The target is a bacterial thioesterase domain-containing protein. The site in question is a stretch of its surface where helices meet neighboring loops and strands.

Target sequence: MLDAAAVQAMLTPLFPGLMGVTLTSVAPDRIVATMAVRPDLCTGGGILHGGAYMAFADTLGAVGTVVNLTDGQRTTTTDSSTKFIAGAKVGSTVTGESIALHRGRTTQVWQTMIRNDQGKLCAVVTQTQLIM

Starting binder, a 78-residue minibinder: SEAEDEEIVERLYRREGIRFKSREQRRILTQFLKSVIGYARRMGRDPDEEIERTFRLLIKALGSLDAFVRVLRGFMGQ

Here is the predicted structure of the unmutated complex.
Amino acid sequence: MLDAAAVQAMLTPLFPGLMGVTLTSVAPDRIVATMAVRPDLCTGGGILHGGAYMAFADTLGAVGTVVNLTDGQRTTTTDSSTKFIAGAKVGSTVTGESIALHRGRTTQVWQTMIRNDQGKLCAVVTQTQLIM
Amino acid sequence: SEAEDEEIVERLYRREGIRFKSREQRRILTQFLKSVIGYARRMGRDPDEEIERTFRLLIKALGSLDAFVRVLRGFMGQ
Repeated sequence: MLDAAAVQAMLTPLFPGLMGVTLTSVAPDRIVATMAVRPDLCTGGGILHGGAYMAFADTLGAVGTVVNLTDGQRTTTTDSSTKFIAGAKVGSTVTGESIALHRGRTTQVWQTMIRNDQGKLCAVVTQTQLIM
Repeated sequence: SEAEDEEIVERLYRREGIRFKSREQRRILTQFLKSVIGYARRMGRDPDEEIERTFRLLIKALGSLDAFVRVLRGFMGQ
């Protein structure tokens, strides 16, 4: 079983670690993480950049997919669709919860809800992962 | 430098007595450990200590070198 601490250690030296993604729960059907809304992740207006929402969700969907892989398999994102709903202010923390919608032999589909620290839904991301 | 990074990784492999089953296994782990070296330098930490700590943590968590590399392989397209 792949736990959050192990996955975190793998991500920390890579782009998700650069973004400051912190995993809090790793399960076969559900991934939860946080990300501090640092100034360097924001627009000039001091809210979390749309690209940062996308990168945060991409990480969760990838983790969810990898924890379900069998020997020798790899995965890549082939599609990601984002609905931007609300801003998250600089200095706050966002929480992402990604849920498996489909875990097939050749594809997985994950949907990530990102909320600000007031509980407001800020973004919804649906992504398809190809299994290779 | 690339030469320095290779030497750091090679020291770890000797210390841990690692025997790779394939060139691909070695390549995957080496690429990851070079990322850890880069991270250590950005954080002002000793690269030798950081890769040793990370390697031992992940071997313990995943149970074997083979399992460790299998999970790394899963992330190669991410």

All structures here are modeled, so read every effect on binding as a prediction, not a measurement. Mutations are always in the binder, and target residues are labeled as such. Each design is built on and compared with the template, meaning the best design so far.

With R70E, R73L and Q78D, predicted affinity turns out lower. On helix 4, binder R70 forms a salt bridge with target D71, which glutamate replaces with a like-charge pairing. L73 removes a positive charge beside target R74 but loses a hydrogen bond to the target G72 backbone. At the binder's tail, D78 hydrogen-bonds to target T77 yet sits near target D58. Repulsion at the new acids plausibly outweighs the gains.

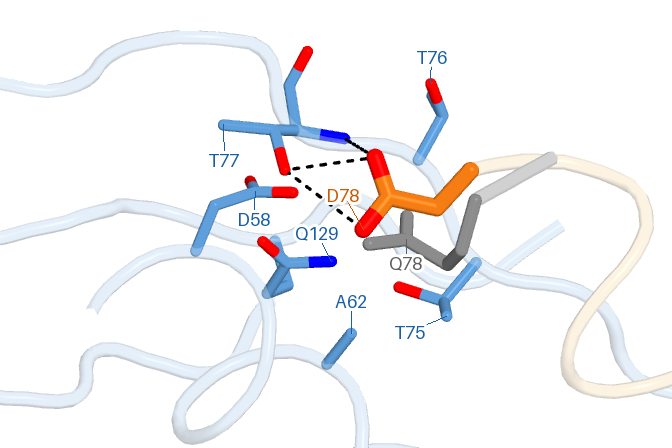
Q78D near target D58, T76 and T77, with the old side chain gray, the new one orange and target residues blue. Only one of the repeated predictions is pictured each time, with dashes for its possible hydrogen bonds; only those that persist from model to model count as bonds in the text.

The complex bearing L58M, V71W, R73Y and F75I is predicted to be far looser. Binder F75, on helix 4, lies against target M10, V63 and V66, whereas isoleucine reaches only target L11. W71 spreads onto target V7, V66 and V67, while M58 on helix 3 loses target A9 and Y73 loses target G72. The tryptophan's extra reach does not rescue the combination.

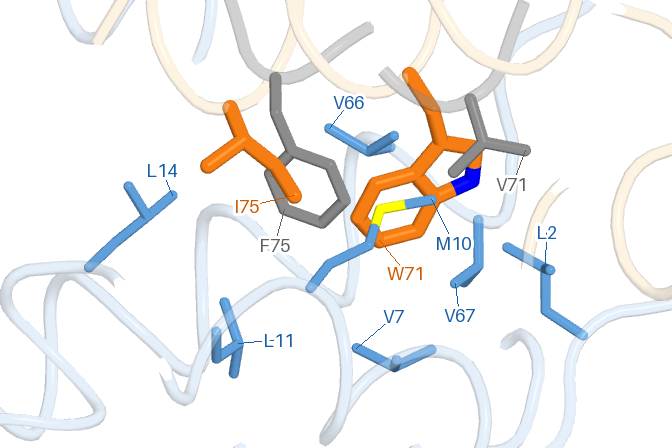
F75I and V71W among target V7, M10, L11 and V66.

In modeling, the F32A, F68L, Q78L variant binds far less favorably than the template. Trimming F32 on helix 2 removes the ring covering target M10 and P13. L68 loses a faint contact with target M10, and L78 keeps target A62 but leaves target T75. Lost hydrophobic coverage is a reasonable suspect, though no mutation is isolated.

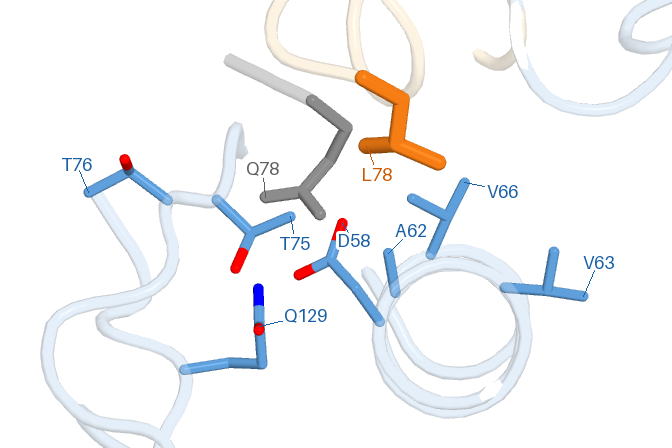
Q78L beside target A62, T75 and T76.

For R42H, F68M, V71A and G74A, the computed verdict is destabilizing for binding. Binder positions 42 and 68 lose marginal contacts, and A71 keeps target M10 but falls short of target L2. Binder G74 makes a backbone hydrogen bond with target strand residue T75; here A74 lacks it and only grazes target V66 and L69. These small losses may add up.

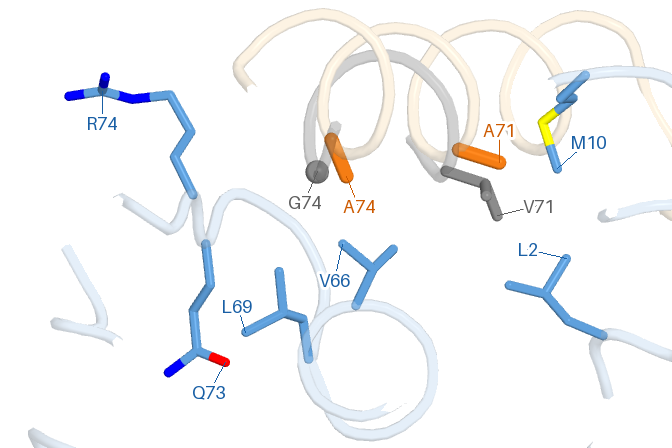
V71A and G74A with target L2, M10, V66 and L69.

Predicted affinity after Y39I and G74Y comes out far lower. In the template, Y39 on helix 2 rests on target T12 and P13, and G74 lies against the target strand. The variant cannot be placed reliably, so its contacts are unknown. Tyrosine may simply be too bulky for position 74.

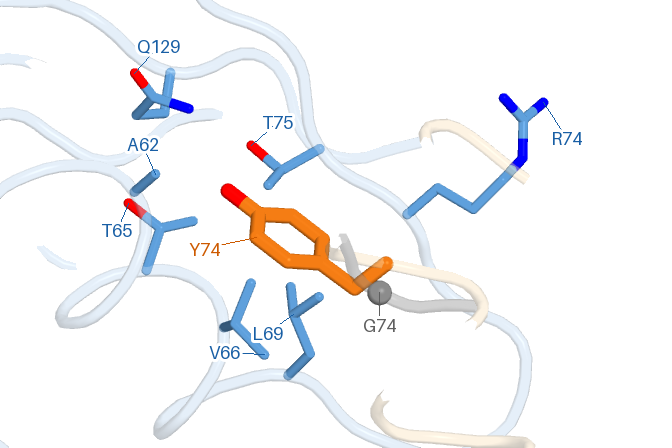
G74Y laid onto the template's pose, near target V66, L69 and T75.

A binder carrying F68L, L72F and G74H is expected to form a looser complex. Positions 68 and 72 meet target M10 much as before. H74 contacts target V66, L69 and Q73, exchanging the backbone bond with target T75 for a bond to the target Q73 backbone. Binder R73 also loses its packing, which suggests that histidine displaces this end of the helix.

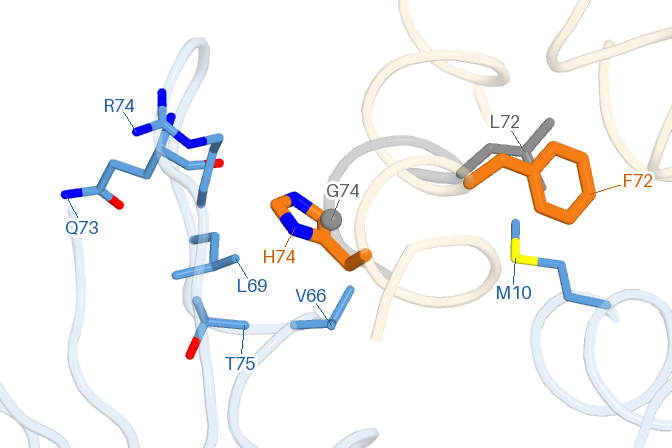
G74H and L72F with target M10, V66, L69 and Q73.

The A61L, F75Q, Q78L design binds far less favorably in the model. L61 gains contact with target A5 and A6, but Q75 retains only target V66, and L78 merely brushes target T75 and Q129. Putting a polar amide against the greasy patch under position 75 probably contributes to the drop.

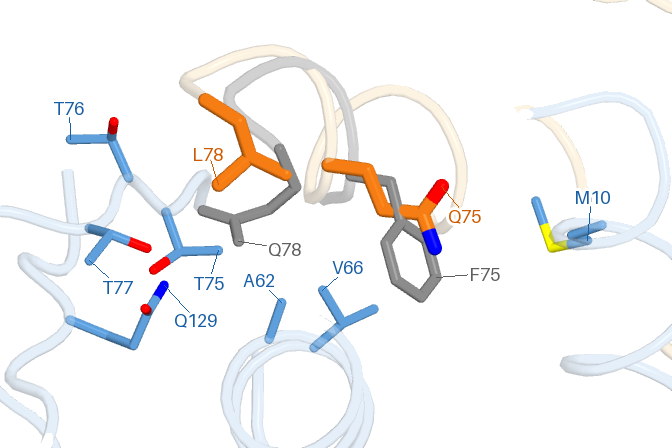
Q78L and F75Q with target M10, A62, V66 and T75.

The pair R73Y and G74A is predicted to stabilize binding. Y73 lies along target G72, Q73 and R74, and hydrogen-bonds to that arginine instead of confronting it with another positive charge. A74 adds contact with target V66, this time keeping the backbone bond to target T75. Both mutations appeared in earlier losing designs, so their company evidently matters. This becomes the template.

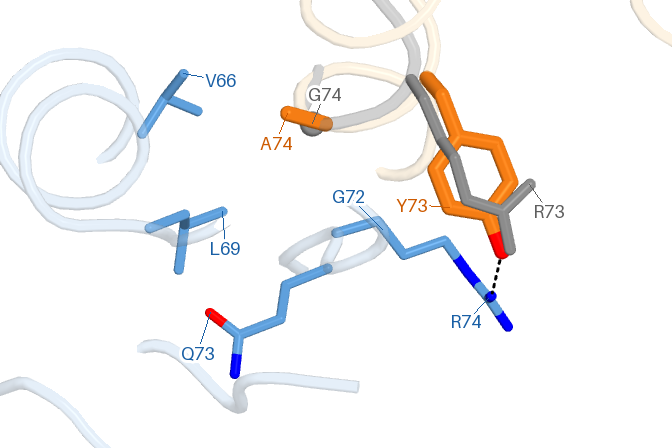
R73Y and G74A beside target V66, G72, Q73 and R74.

Following Y39F, R42Y and L58K, computed affinity is far lower. Binder L58 covers target A6, A9 and M10, while lysine keeps only target A9 and brings a charge to a nonpolar surface. F39 also loses target T12, and Y42 finds no lasting partner. The lysine looks like the poorest chemical match.

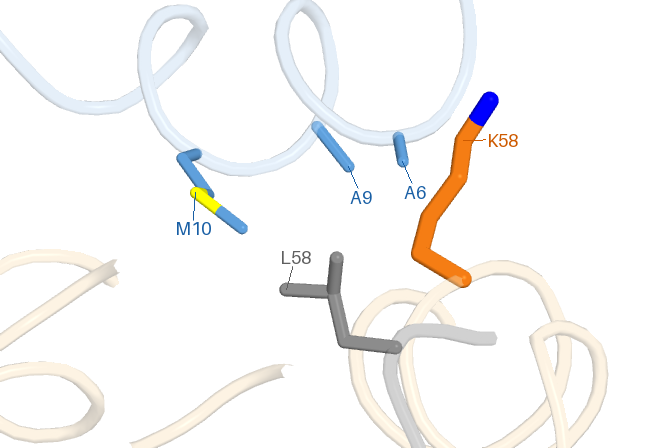
L58K facing target A6, A9 and M10.

With V71A and G77L, the modeled complex is about as tight as the template's. A71 again loses target L2. In the tail, L77 trades glycine's backbone hydrogen bond to target T76 for contact with target R74, T76 and M132, while hydrogen bonds to target R74 and Q129 disappear elsewhere. Gains and losses may cancel, and the template stays.

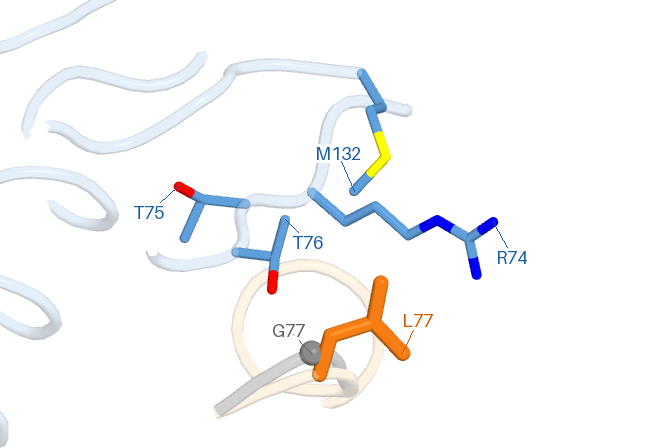
G77L near target R74, T76 and M132.

In the modeled complex, the F32W, I59V, Y73F variant binds more favorably. W32 still covers target M10 and P13, and its indole adds a hydrogen bond to the target M10 backbone, which phenylalanine cannot offer. F73 keeps its packing but gives up the bond to target R74, and position 59 has no steady target contact either way. Tryptophan is the most visible candidate for the gain, though it is not tested alone. All three carry forward.

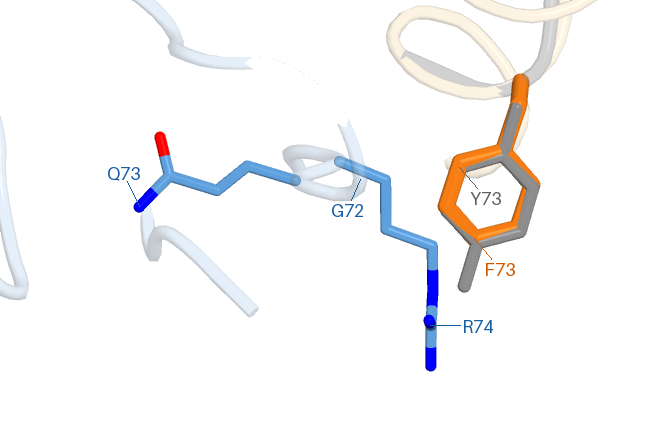
Y73F against target G72, Q73 and R74.

The predicted verdict on I28V, F73Y and G77L is neutral. Position 28 stays off the interface, and either ring at 73 lies on target G72, Q73 and R74. L77 again exchanges a backbone hydrogen bond for packing against target R74, T76 and M132, with no evident net benefit. The template is unchanged.

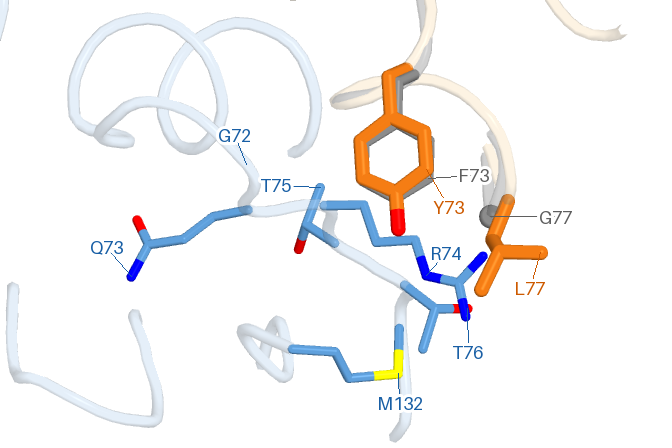
F73Y and G77L with target Q73, R74, T76 and M132.

With L57Y, L62V, R70N and F73Y, predicted affinity turns out higher. On helix 3, Y57 settles onto target A9, which leucine only skimmed, while V62 remains peripheral. N70 replaces the salt bridge to target D71 with a hydrogen bond, so a positive charge seems unnecessary there. Y73 keeps the same neighbors. The credit cannot be divided, and all four enter the template.

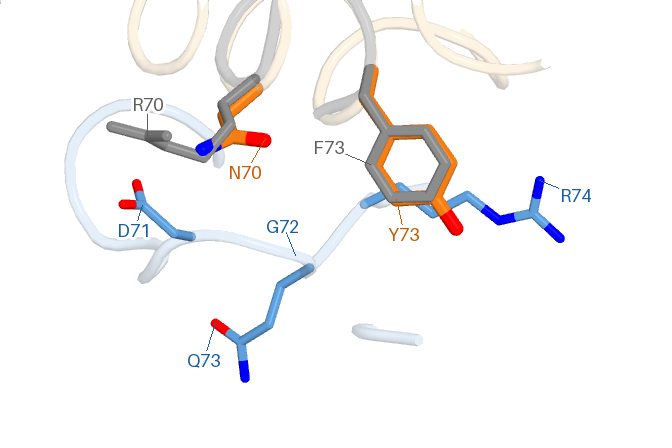
F73Y and R70N along target D71, G72, Q73 and R74.

The complex with S35N, Y57W, F68A and A74M is expected to be far looser. N35 meets target L14, W57 adds target A5, and M74 extends to target L69 and T70 with its backbone bond intact. However, A68 nearly lets go of target M10, which F68 now contacts in the template, and binder L58 loses target A6 and A9. The altered bulk may shift how the helices sit.

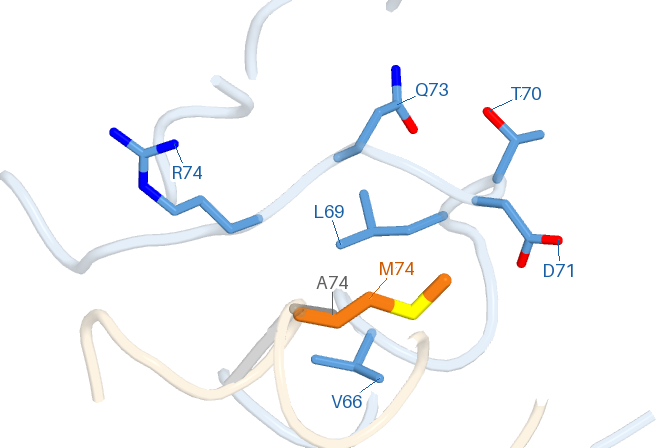
A74M beside target V66, L69 and T70.

Modeling has the S35L, F75Y variant binding less favorably. L35 makes firmer contact with target L14, while Y75 keeps target L11, V63 and V66 but loses target A62. These modest changes explain little, although burying a hydroxyl among nonpolar side chains could be costly.

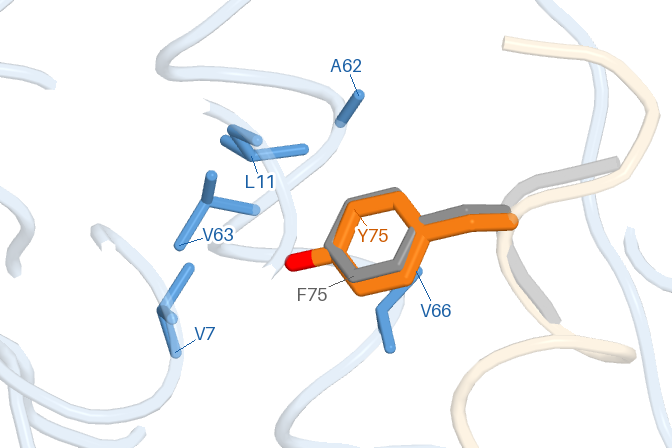
F75Y among target L11, A62, V63 and V66.

Together, L58T, V71A and L72R are computed to be strongly destabilizing for binding. The shorter T58 holds target A9 but loses target A6 and M10. Positions 71 and 72 keep their partners, though R72 now sets a charged residue beside target M10. The likely problem is a less hydrophobic surround for that methionine.

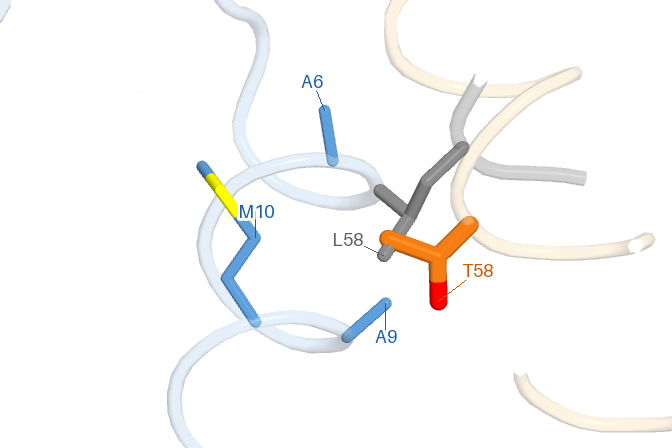
L58T opposite target A6, A9 and M10.

After Y39R, L58M, L72I and Q78Y, predicted affinity is lower. R39 loses target P13, M58 loses target A9, and I72 scarcely reaches target M10. Y78 finds new partners, including target P16, D58 and T59, but abandons glutamine's hydrogen bonds to target T77 and Q129. The rearranged tail apparently does not make up for the losses.

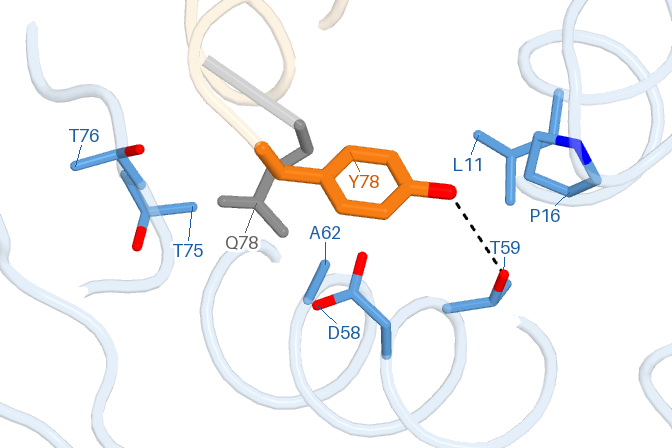
Q78Y with target P16, D58, T59, A62 and T75.

The complex bearing V62I, F68L and F75M is predicted to be about as tight as the template's. I62 sits more firmly on target L2 and M10, and L68 keeps target M10. M75 contacts target M10, L11 and V66 while leaving target A62 and V63. A flexible hydrophobe can apparently stand in for the ring in this combination. The template stays.

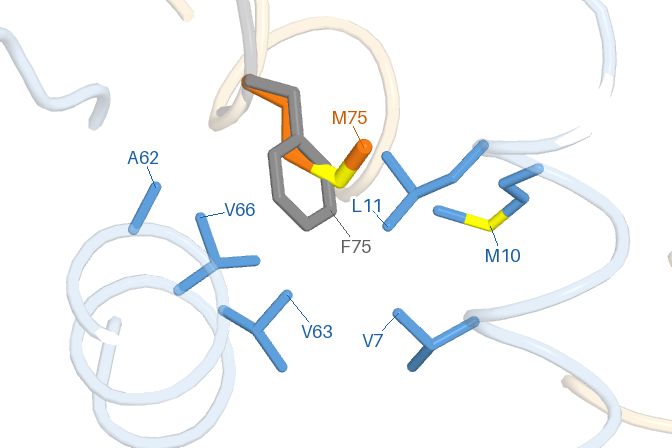
F75M among target M10, L11, V63 and V66.

The best design overall therefore carries F32W, L57Y, I59V, L62V, R70N, R73Y and G74A. It is predicted to bind far better than the start, and its interface is modeled with confidence.

Final sequence: SEAEDEEIVERLYRREGIRFKSREQRRILTQWLKSVIGYARRMGRDPDEEIERTFRYLVKAVGSLDAFVNVLYAFMGQ

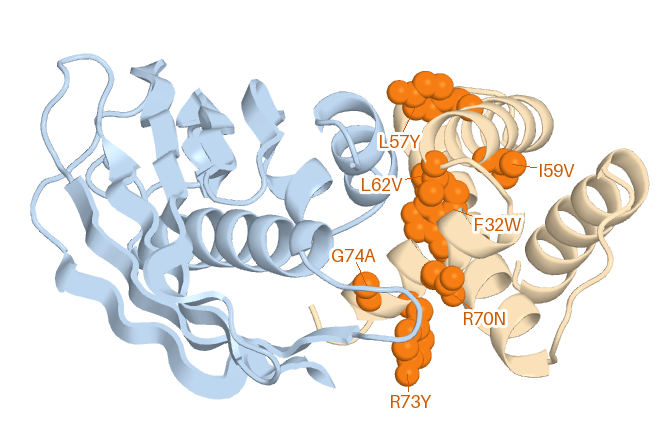
The whole final complex, with the target pale blue, the binder pale orange and side chains that differ from the start as orange spheres.

For this target, the predictions favor a hydrophobic collar around target M10, supplied by binder W32, L58, F68, V71 and L72, with W32 also donating a backbone-directed hydrogen bond. Binder V36 and Y39 cover target P13, and Y57 covers target A9. Binder position 75 does best with phenylalanine, or possibly methionine, against the patch around target L11 and V66. Along the target's loop and strand, the favored binder residues are a hydrogen-bonding partner for target D71 at 70, an uncharged aromatic at 73, a small residue that preserves the backbone bond at 74, and glutamine at 78.

Since the mutations came in groups, the warnings are inferences too. The predictions disfavor acids near target D58 and D71, bulk at binder position 74, polar or beta-branched side chains at 75, and replacing the hydrophobes at 32, 58 and 72 with small or charged residues.